The target is the bleomycin resistance protein from Bacillales.

Target sequence: MKMIAAIPRFPVSLIQESILFYHKMGFEIVYSDSEYAILSMDKVEIHLFKWSETEGISKLVAQSCRIHVKKVEQFYEKYKDMNIIHPNGVLTRQNWGELDFTIIDLDNNAINFFQ

Starting minibinder: DVLREIERLDVLSRRLIRKFLRWPSGLAFDEDVTDDDIQPDITLTSAEVNDAGNTYYLNYRVRYDGEAFEIELEFDDGVAIQLEYEIVPLQ

Here is the predicted structure of the unmutated complex.
Amino acid sequence: MKMIAAIPRFPVSLIQESILFYHKMGFEIVYSDSEYAILSMDKVEIHLFKWSETEGISKLVAQSCRIHVKKVEQFYEKYKDMNIIHPNGVLTRQNWGELDFTIIDLDNNAINFFQ
Amino acid sequence: DVLREIERLDVLSRRLIRKFLRWPSGLAFDEDVTDDDIQPDITLTSAEVNDAGNTYYLNYRVRYDGEAFEIELEFDDGVAIQLEYEIVPLQ
Repeated sequence: MKMIAAIPRFPVSLIQESILFYHKMGFEIVYSDSEYAILSMDKVEIHLFKWSETEGISKLVAQSCRIHVKKVEQFYEKYKDMNIIHPNGVLTRQNWGELDFTIIDLDNNAINFFQ
Repeated sequence: DVLREIERLDVLSRRLIRKFLRWPSGLAFDEDVTDDDIQPDITLTSAEVNDAGNTYYLNYRVRYDGEAFEIELEFDDGVAIQLEYEIVPLQ
């Protein structure tokens, strides 16, 4: 028995708008329709599913994940120019030695990039 | 210009189709396997552009690993925003 990967799934209101957002970050589609998208960059996959507030459906809150990267400063400079850095998530050296930052997407989902 | 864009998007589409075909197998996480290791038979069957000139639709017949697919890619200003497929009979 072997686990292979963990794949975050993010709720979004408009699949194609989120595809364009993540494309600017360097992700590309693997598959997409009006309800679902599979995005990849290098060996990282992110799934998007359409979610809208409707009567009788439990509120689904924004999700988050962490992505381990190399050259985290270069990612930070690229994404800072897009104005998507979380105000409390600027590039910071943590006490345990990790260097990380956080971005926010169009639907308030968060990605923490760390090295 | 339209023909040049179709040629560029066709190259991109064929790469994206290989990535799509790799996804069901879990090969995306294997460092020793690349999209070039996936060798499907891909035929462009149609290419269309909308009246505004910014949206392209490329359709393909694809045969891979004993299955046949019809695949449509939609591009918005050169960015792939939709890939839909249908499994079809081989004959």

Every effect on binding described here, like every structure, is predicted by a model and not measured in a laboratory.

Q: What happens when the first round changes binder Leu12 to Ala, Glu74 to Gln, Ala80 to Arg and Gln82 to Tyr?

A: The variant comes out far behind in the prediction, so the starting design is the current lead. In that design's fourth strand, Ala80 rests on target Ile29, while Gln82 hydrogen-bonds to target Gln16 and lies against target Asp33. Binder Leu12 and Glu74 only graze the target. Arginine may be too large for position 80, but the variant cannot be placed reliably, leaving the cause open.

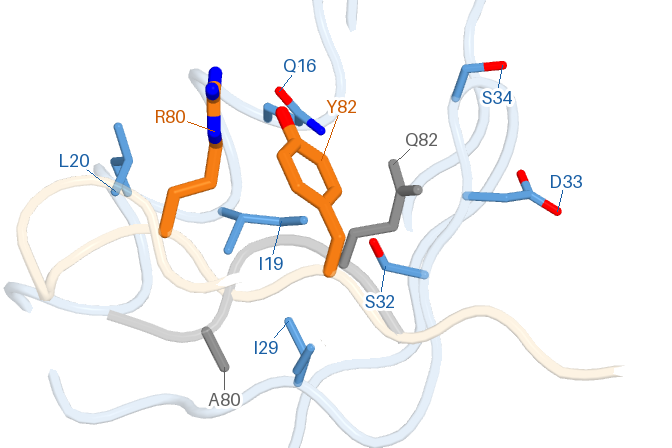
Gln82 to Tyr and Ala80 to Arg are overlaid on the earlier pose near target Gln16, Ile29 and Asp33, with old side chains gray, new ones orange and target residues blue. Only one of the repeated predictions is pictured each time, with dashes for its possible hydrogen bonds; only those that persist from model to model count as bonds in the text.

Q: How does the binder fare with Leu16 to Phe, Glu31 to Lys, Leu83 to Gly and Glu84 to Phe?

A: It is expected to be a much weaker binder, with no dependable modelled position. In the current lead, Leu16 touches target Glu28, Glu31 forms a salt bridge with target Lys43, and Glu84 meets target Asp33. Binder Leu83 leans on target Tyr31 and pairs backbones with target Ser32. Lysine could repel Lys43, and flexible glycine could loosen the strand pairing.

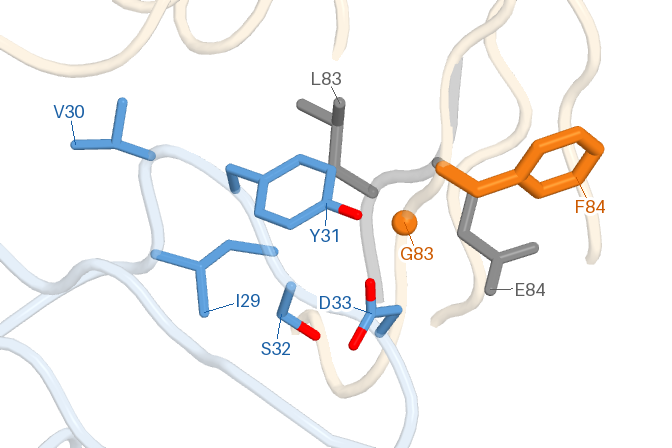
Leu83 to Gly and Glu84 to Phe are overlaid on the earlier pose beside target Tyr31, Ser32 and Asp33.

Q: What does binder Gln82 to His do alone?

A: It scores about level with the current lead and is not kept. Histidine gives up the hydrogen bond to target Gln16 and only brushes its surroundings, while binder Leu83 gains a backbone hydrogen bond to target Ser32. Glutamine's bond appears dispensable.

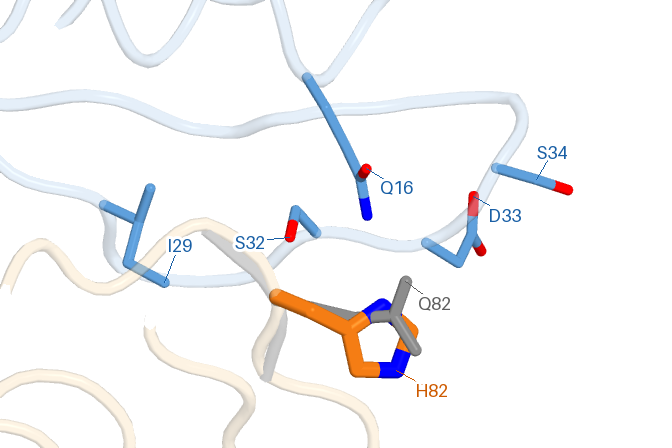
Gln82 to His is shown among target Gln16, Ile29, Ser32 and Asp33.

Q: What follows from Lys19 to Thr, Phe20 to Ile, Ala28 to Lys and Ile81 to Val in the binder?

A: The set is predicted to destabilize the complex greatly, and no trustworthy arrangement emerges. In the current lead's first helix, Lys19 reaches target Glu28, Val30 and Ser40, and Phe20 lies against target Tyr31. Binder Ile81 sits on target Gln16 and Leu20, while Ala28 skims target Glu45. Threonine cannot replace lysine's salt bridge to Glu28, and the smaller side chains may leave gaps, but no mutation can be singled out.

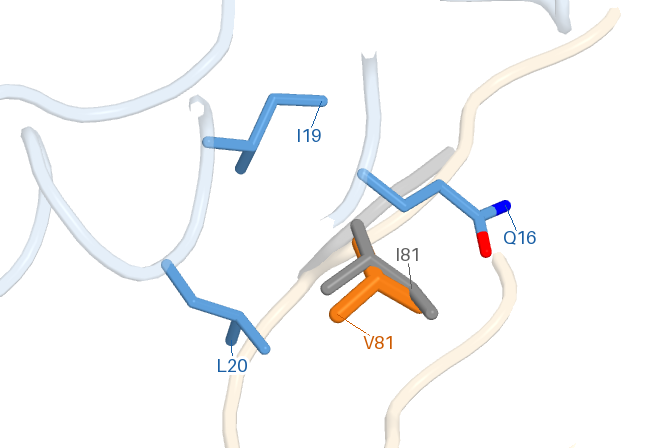
Ile81 to Val is overlaid on the earlier pose near target Gln16, Ile19 and Leu20.

Q: What if binder loop residue Phe29 changes to Tyr?

A: The prediction is essentially unchanged, and the current lead stays. The ring still covers target Ile4 and Ile7, leaves target Ala5, and now touches and hydrogen-bonds to target Glu45. The added hydroxyl seems to fit without bringing a net benefit.

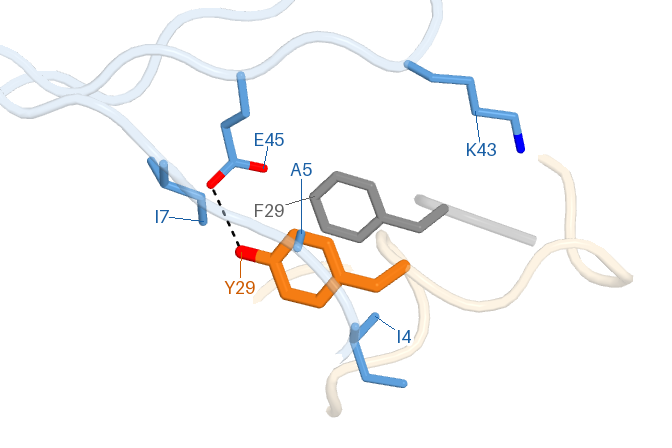
Phe29 to Tyr is shown with target Ile4, Ala5, Ile7 and Glu45.

Q: How does a round combining binder Trp23 to Lys, Phe29 to Tyr, Gln82 to His and Glu84 to Arg turn out?

A: It scores below the current lead. In the first helix, Trp23 covers target Val30 and Ile38 and hydrogen-bonds to target Glu45, whereas lysine offers only a salt bridge to Glu45. Binder Arg84 loses touch with target Asp33, and binder Lys19 loses its bonds to target Glu28 and Ser40. Since Tyr29 and His82 are each neutral alone, suspicion falls on Lys23, Arg84 or the combination.

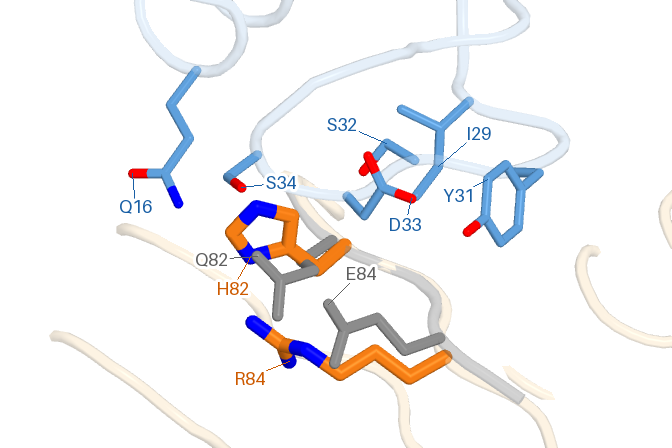
Gln82 to His and Glu84 to Arg appear beside target Gln16, Ser32 and Asp33.

Q: What is the effect of binder Leu16 to Phe by itself?

A: It falls far behind in the prediction. Leucine in the first helix fits against target Glu28, but with phenylalanine the model finds no convincing placement. The rigid, larger ring probably does not fit, and this mutation could be enough to explain the second round.

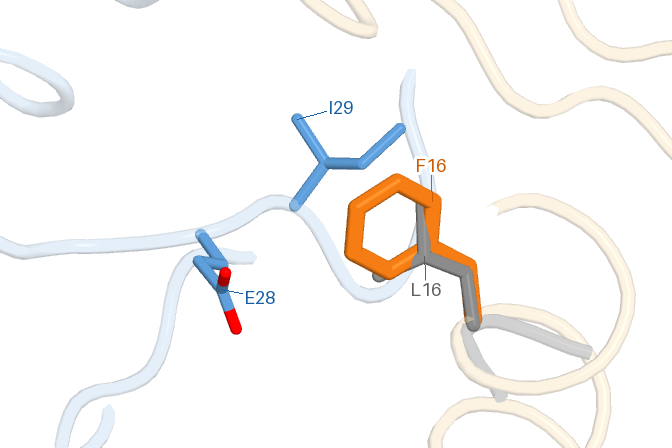
Leu16 to Phe is shown near target Glu28 and Ile29.

Q: Where do binder Phe20 to Val, Ala28 to Lys, Glu31 to Tyr and Tyr85 to Phe leave the design?

A: They are expected to make a far weaker binder, whose position is uncertain. The current lead's Phe20 and Tyr85 both contact target Tyr31. Valine removes an aromatic partner for that ring, and losing binder Glu31 removes the charge that pairs with target Lys43. Either might matter, as might the new lysine near target Glu45.

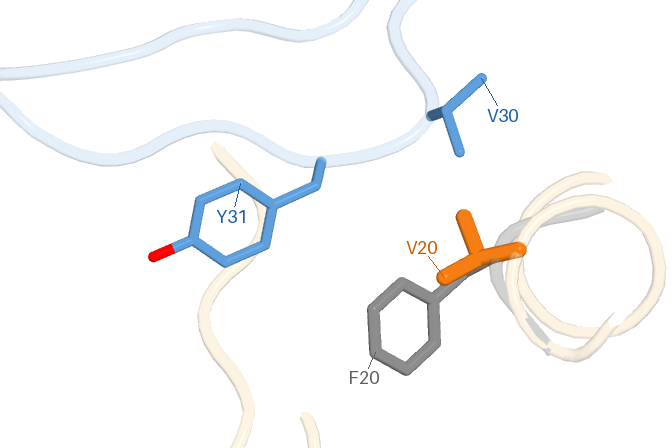
Phe20 to Val is overlaid on the earlier pose beside target Val30 and Tyr31.

Q: What about Arg15 to His, Asp30 to Pro, Ala80 to Ser and Glu84 to Asp in the binder?

A: This variant scores far below the current lead and has no reliable docking. Histidine is unlikely to keep Arg15's salt bridge to target Glu28, serine puts a polar group by target Ile29, and aspartate shortens the side chain beside target Asp33. Binder Asp30 has no steady partner, though proline could reshape its loop. All of these explanations are tentative.

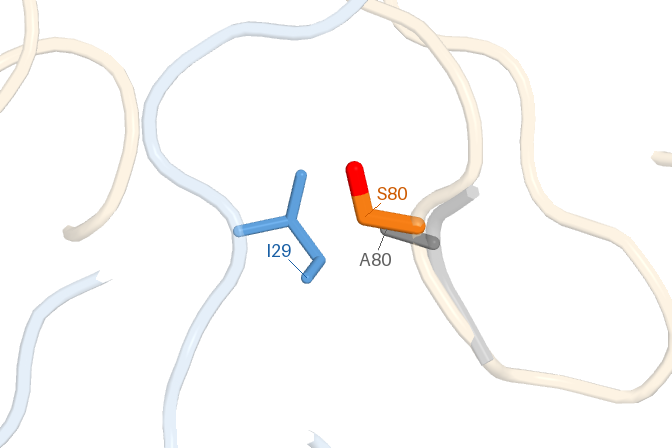
Ala80 to Ser is shown next to target Ile29.

Q: How does binder Asp76 to Tyr, in the third strand, compare?

A: It comes out ahead in the prediction and becomes the current lead. Aspartate hardly reaches target Leu20, whereas tyrosine settles against it. An aromatic ring is plausibly a better neighbor for this hydrophobic side chain than a short, charged group.

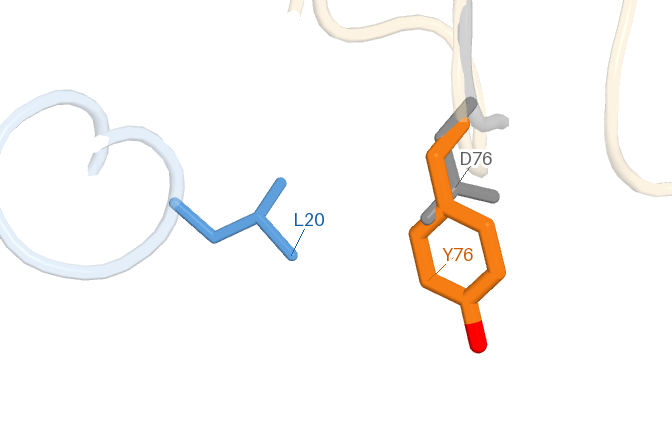
Asp76 to Tyr is shown with target Leu20.

Q: With Tyr76 in place, what do binder Leu12 to Phe, Phe29 to Leu, Glu74 to Asp and Ile81 to Leu do?

A: They are predicted to destabilize the complex severely. Phe12 gains contact with target Glu28 and Leu81 keeps isoleucine's partners, but Leu29 only skims target Ala5, Lys43 and Glu45, and Asp74 no longer reaches target Gln16. Binder Tyr76 also leaves target Leu20, and binder Gln82 leaves target Gln16 and Asp33. These scattered losses may outweigh the gain.

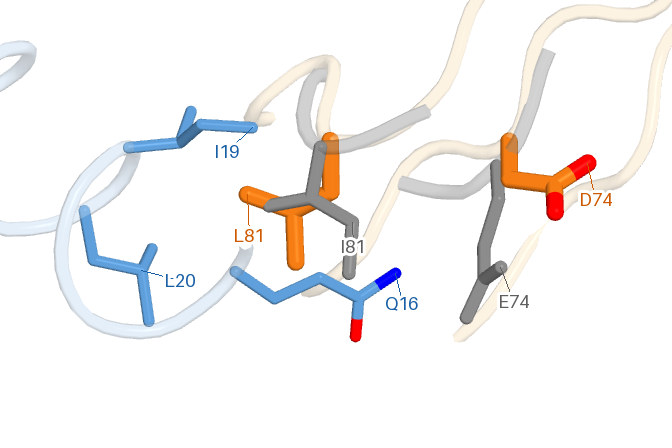
Ile81 to Leu and Glu74 to Asp appear near target Gln16, Ile19 and Leu20.

Q: What does Phe29 to Tyr do in the binder that carries Tyr76?

A: It roughly ties in the prediction and is not adopted. Here phenylalanine lies against target Ala5 and Glu45, while tyrosine touches target Ile4 and hydrogen-bonds to Glu45. Binder Glu31 loses its salt bridge to target Lys43, perhaps offsetting the new bond.

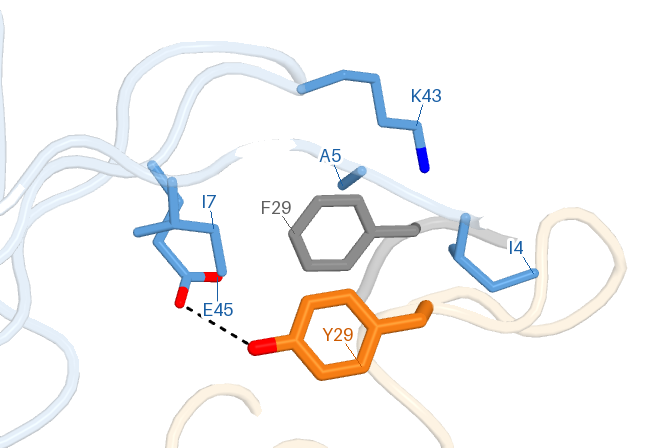
Phe29 to Tyr is shown among target Ile4, Ala5, Lys43 and Glu45.

Q: What results from binder Arg15 to Tyr, Leu16 to Glu, Lys19 to Pro and Glu31 to Arg?

A: A much weaker binder is expected, and the model settles on no clear complex. The mutations remove the positive charges that pair with target Glu28, put an acid beside it, and reverse the charge facing target Lys43. Proline may also disrupt the first helix. Any of these could contribute.

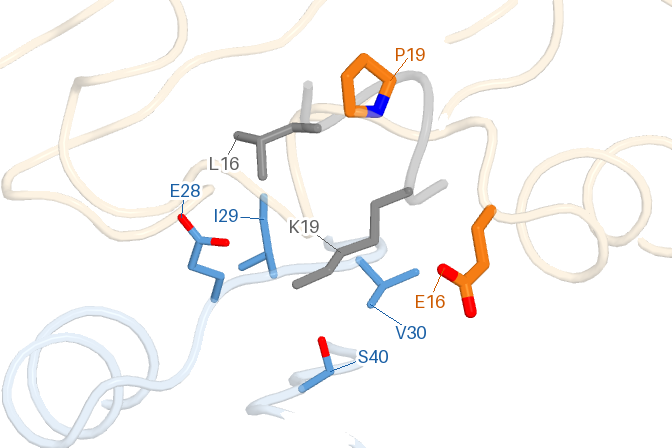
Lys19 to Pro and Leu16 to Glu are overlaid on the earlier pose near target Glu28, Val30 and Ser40.

Q: How does the binder respond to Pro24 to Tyr, Phe29 to Tyr, Glu31 to Asp and Gln82 to Lys?

A: It comes out far ahead in the prediction, and all four mutations join the current lead. Tyr29 adds contact with target Ile4 and a hydrogen bond to target Glu45, while Asp31 preserves the salt bridge to target Lys43. Lys82 trades glutamine's contacts for a backbone hydrogen bond to target Ser32, and binder Leu83 leaves target Tyr31. Position 24 has no steady target contact before or after, though replacing proline might help its helix. Tyr29 is neutral alone, so the gain presumably needs one or more of its companions.

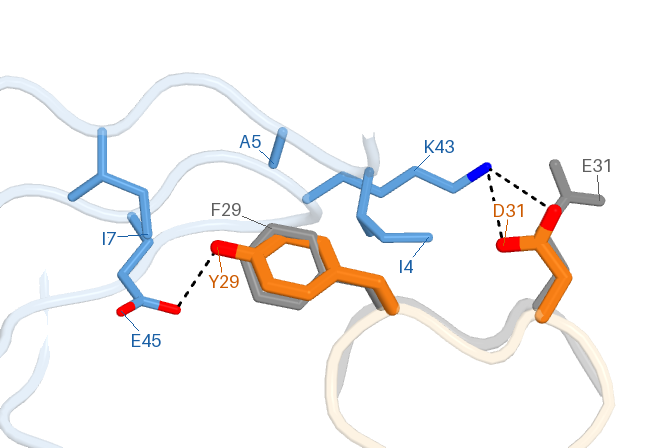
Phe29 to Tyr and Glu31 to Asp appear with target Ile4, Ala5, Lys43 and Glu45.

Q: What happens with binder Glu84 to Leu, in the fourth strand?

A: It scores about the same as the current lead, which keeps Glu84. Leucine still touches target Asp33 and removes the close approach of like charges, but binder Lys19 loses its bonds to target Glu28 and Ser40. The effects may cancel.

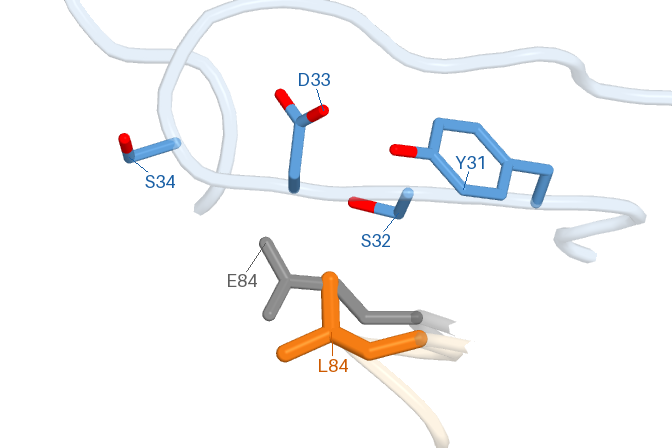
Glu84 to Leu is shown beside target Tyr31, Ser32 and Asp33.

Q: What comes of binder Tyr29 to Arg, Ile81 to Ser, Leu83 to Asp and Glu84 to Asp?

A: They are predicted to destabilize the complex greatly and are dropped. Arg29 forms a salt bridge with target Glu45, but Ser81 gives up isoleucine's close fit against target Gln16 and Leu20. Asp83 still bonds to target Ser32, though no longer backbone to backbone, and Asp84 leaves target Asp33. Binder Lys19 loses its salt bridge to target Glu28, and binder Phe20 leaves target Tyr31. A loosened fourth strand is a plausible cause.

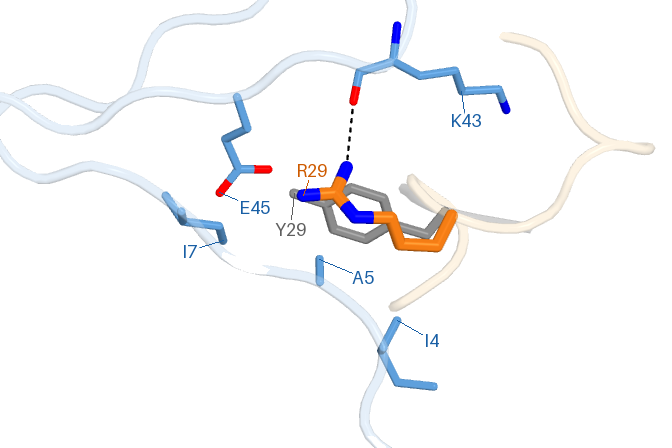
Tyr29 to Arg is shown with target Ile4, Ala5, Lys43 and Glu45.

The best design overall carries Pro24 to Tyr, Phe29 to Tyr, Glu31 to Asp, Asp76 to Tyr and Gln82 to Lys. It is expected to be a far stronger binder than the starting design, and its interface is modelled with confidence.

Final sequence: DVLREIERLDVLSRRLIRKFLRWYSGLAYDDDVTDDDIQPDITLTSAEVNDAGNTYYLNYRVRYDGEAFEIELEFYDGVAIKLEYEIVPLQ

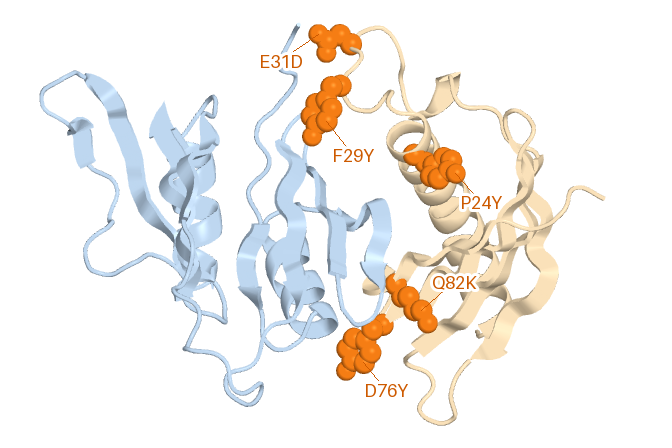
The whole final complex shows the target in pale blue and the binder in pale orange, with side chains that differ from the start as orange spheres.

The predictions favor a binder whose fourth strand hydrogen-bonds to target Ser32 through the backbone at positions 81 to 83. Nearby, binder Tyr76, Val79 and Ile81 give target Leu20 hydrophobic cover, Tyr76 being the only gain traced to a single mutation, and small Ala80 fits against target Ile29. The side chains at binder positions 82 and 84 allow some variety.

In the first helix, the favored design has positive Arg15 and Lys19 plus Leu16 around target Glu28, and Trp23 over target Val30 and Ile38. Aromatic Phe20 joins the binder's Tyr85 against target Tyr31. The loop does best with an aromatic ring at 29 and an acid at 31 facing target Lys43.

The clearest thing to avoid is phenylalanine at binder position 16. The predictions also argue against removing the paired charges, shrinking the hydrophobic contacts, or placing glycine or aspartate at 83, although that evidence comes only from mutations made in groups.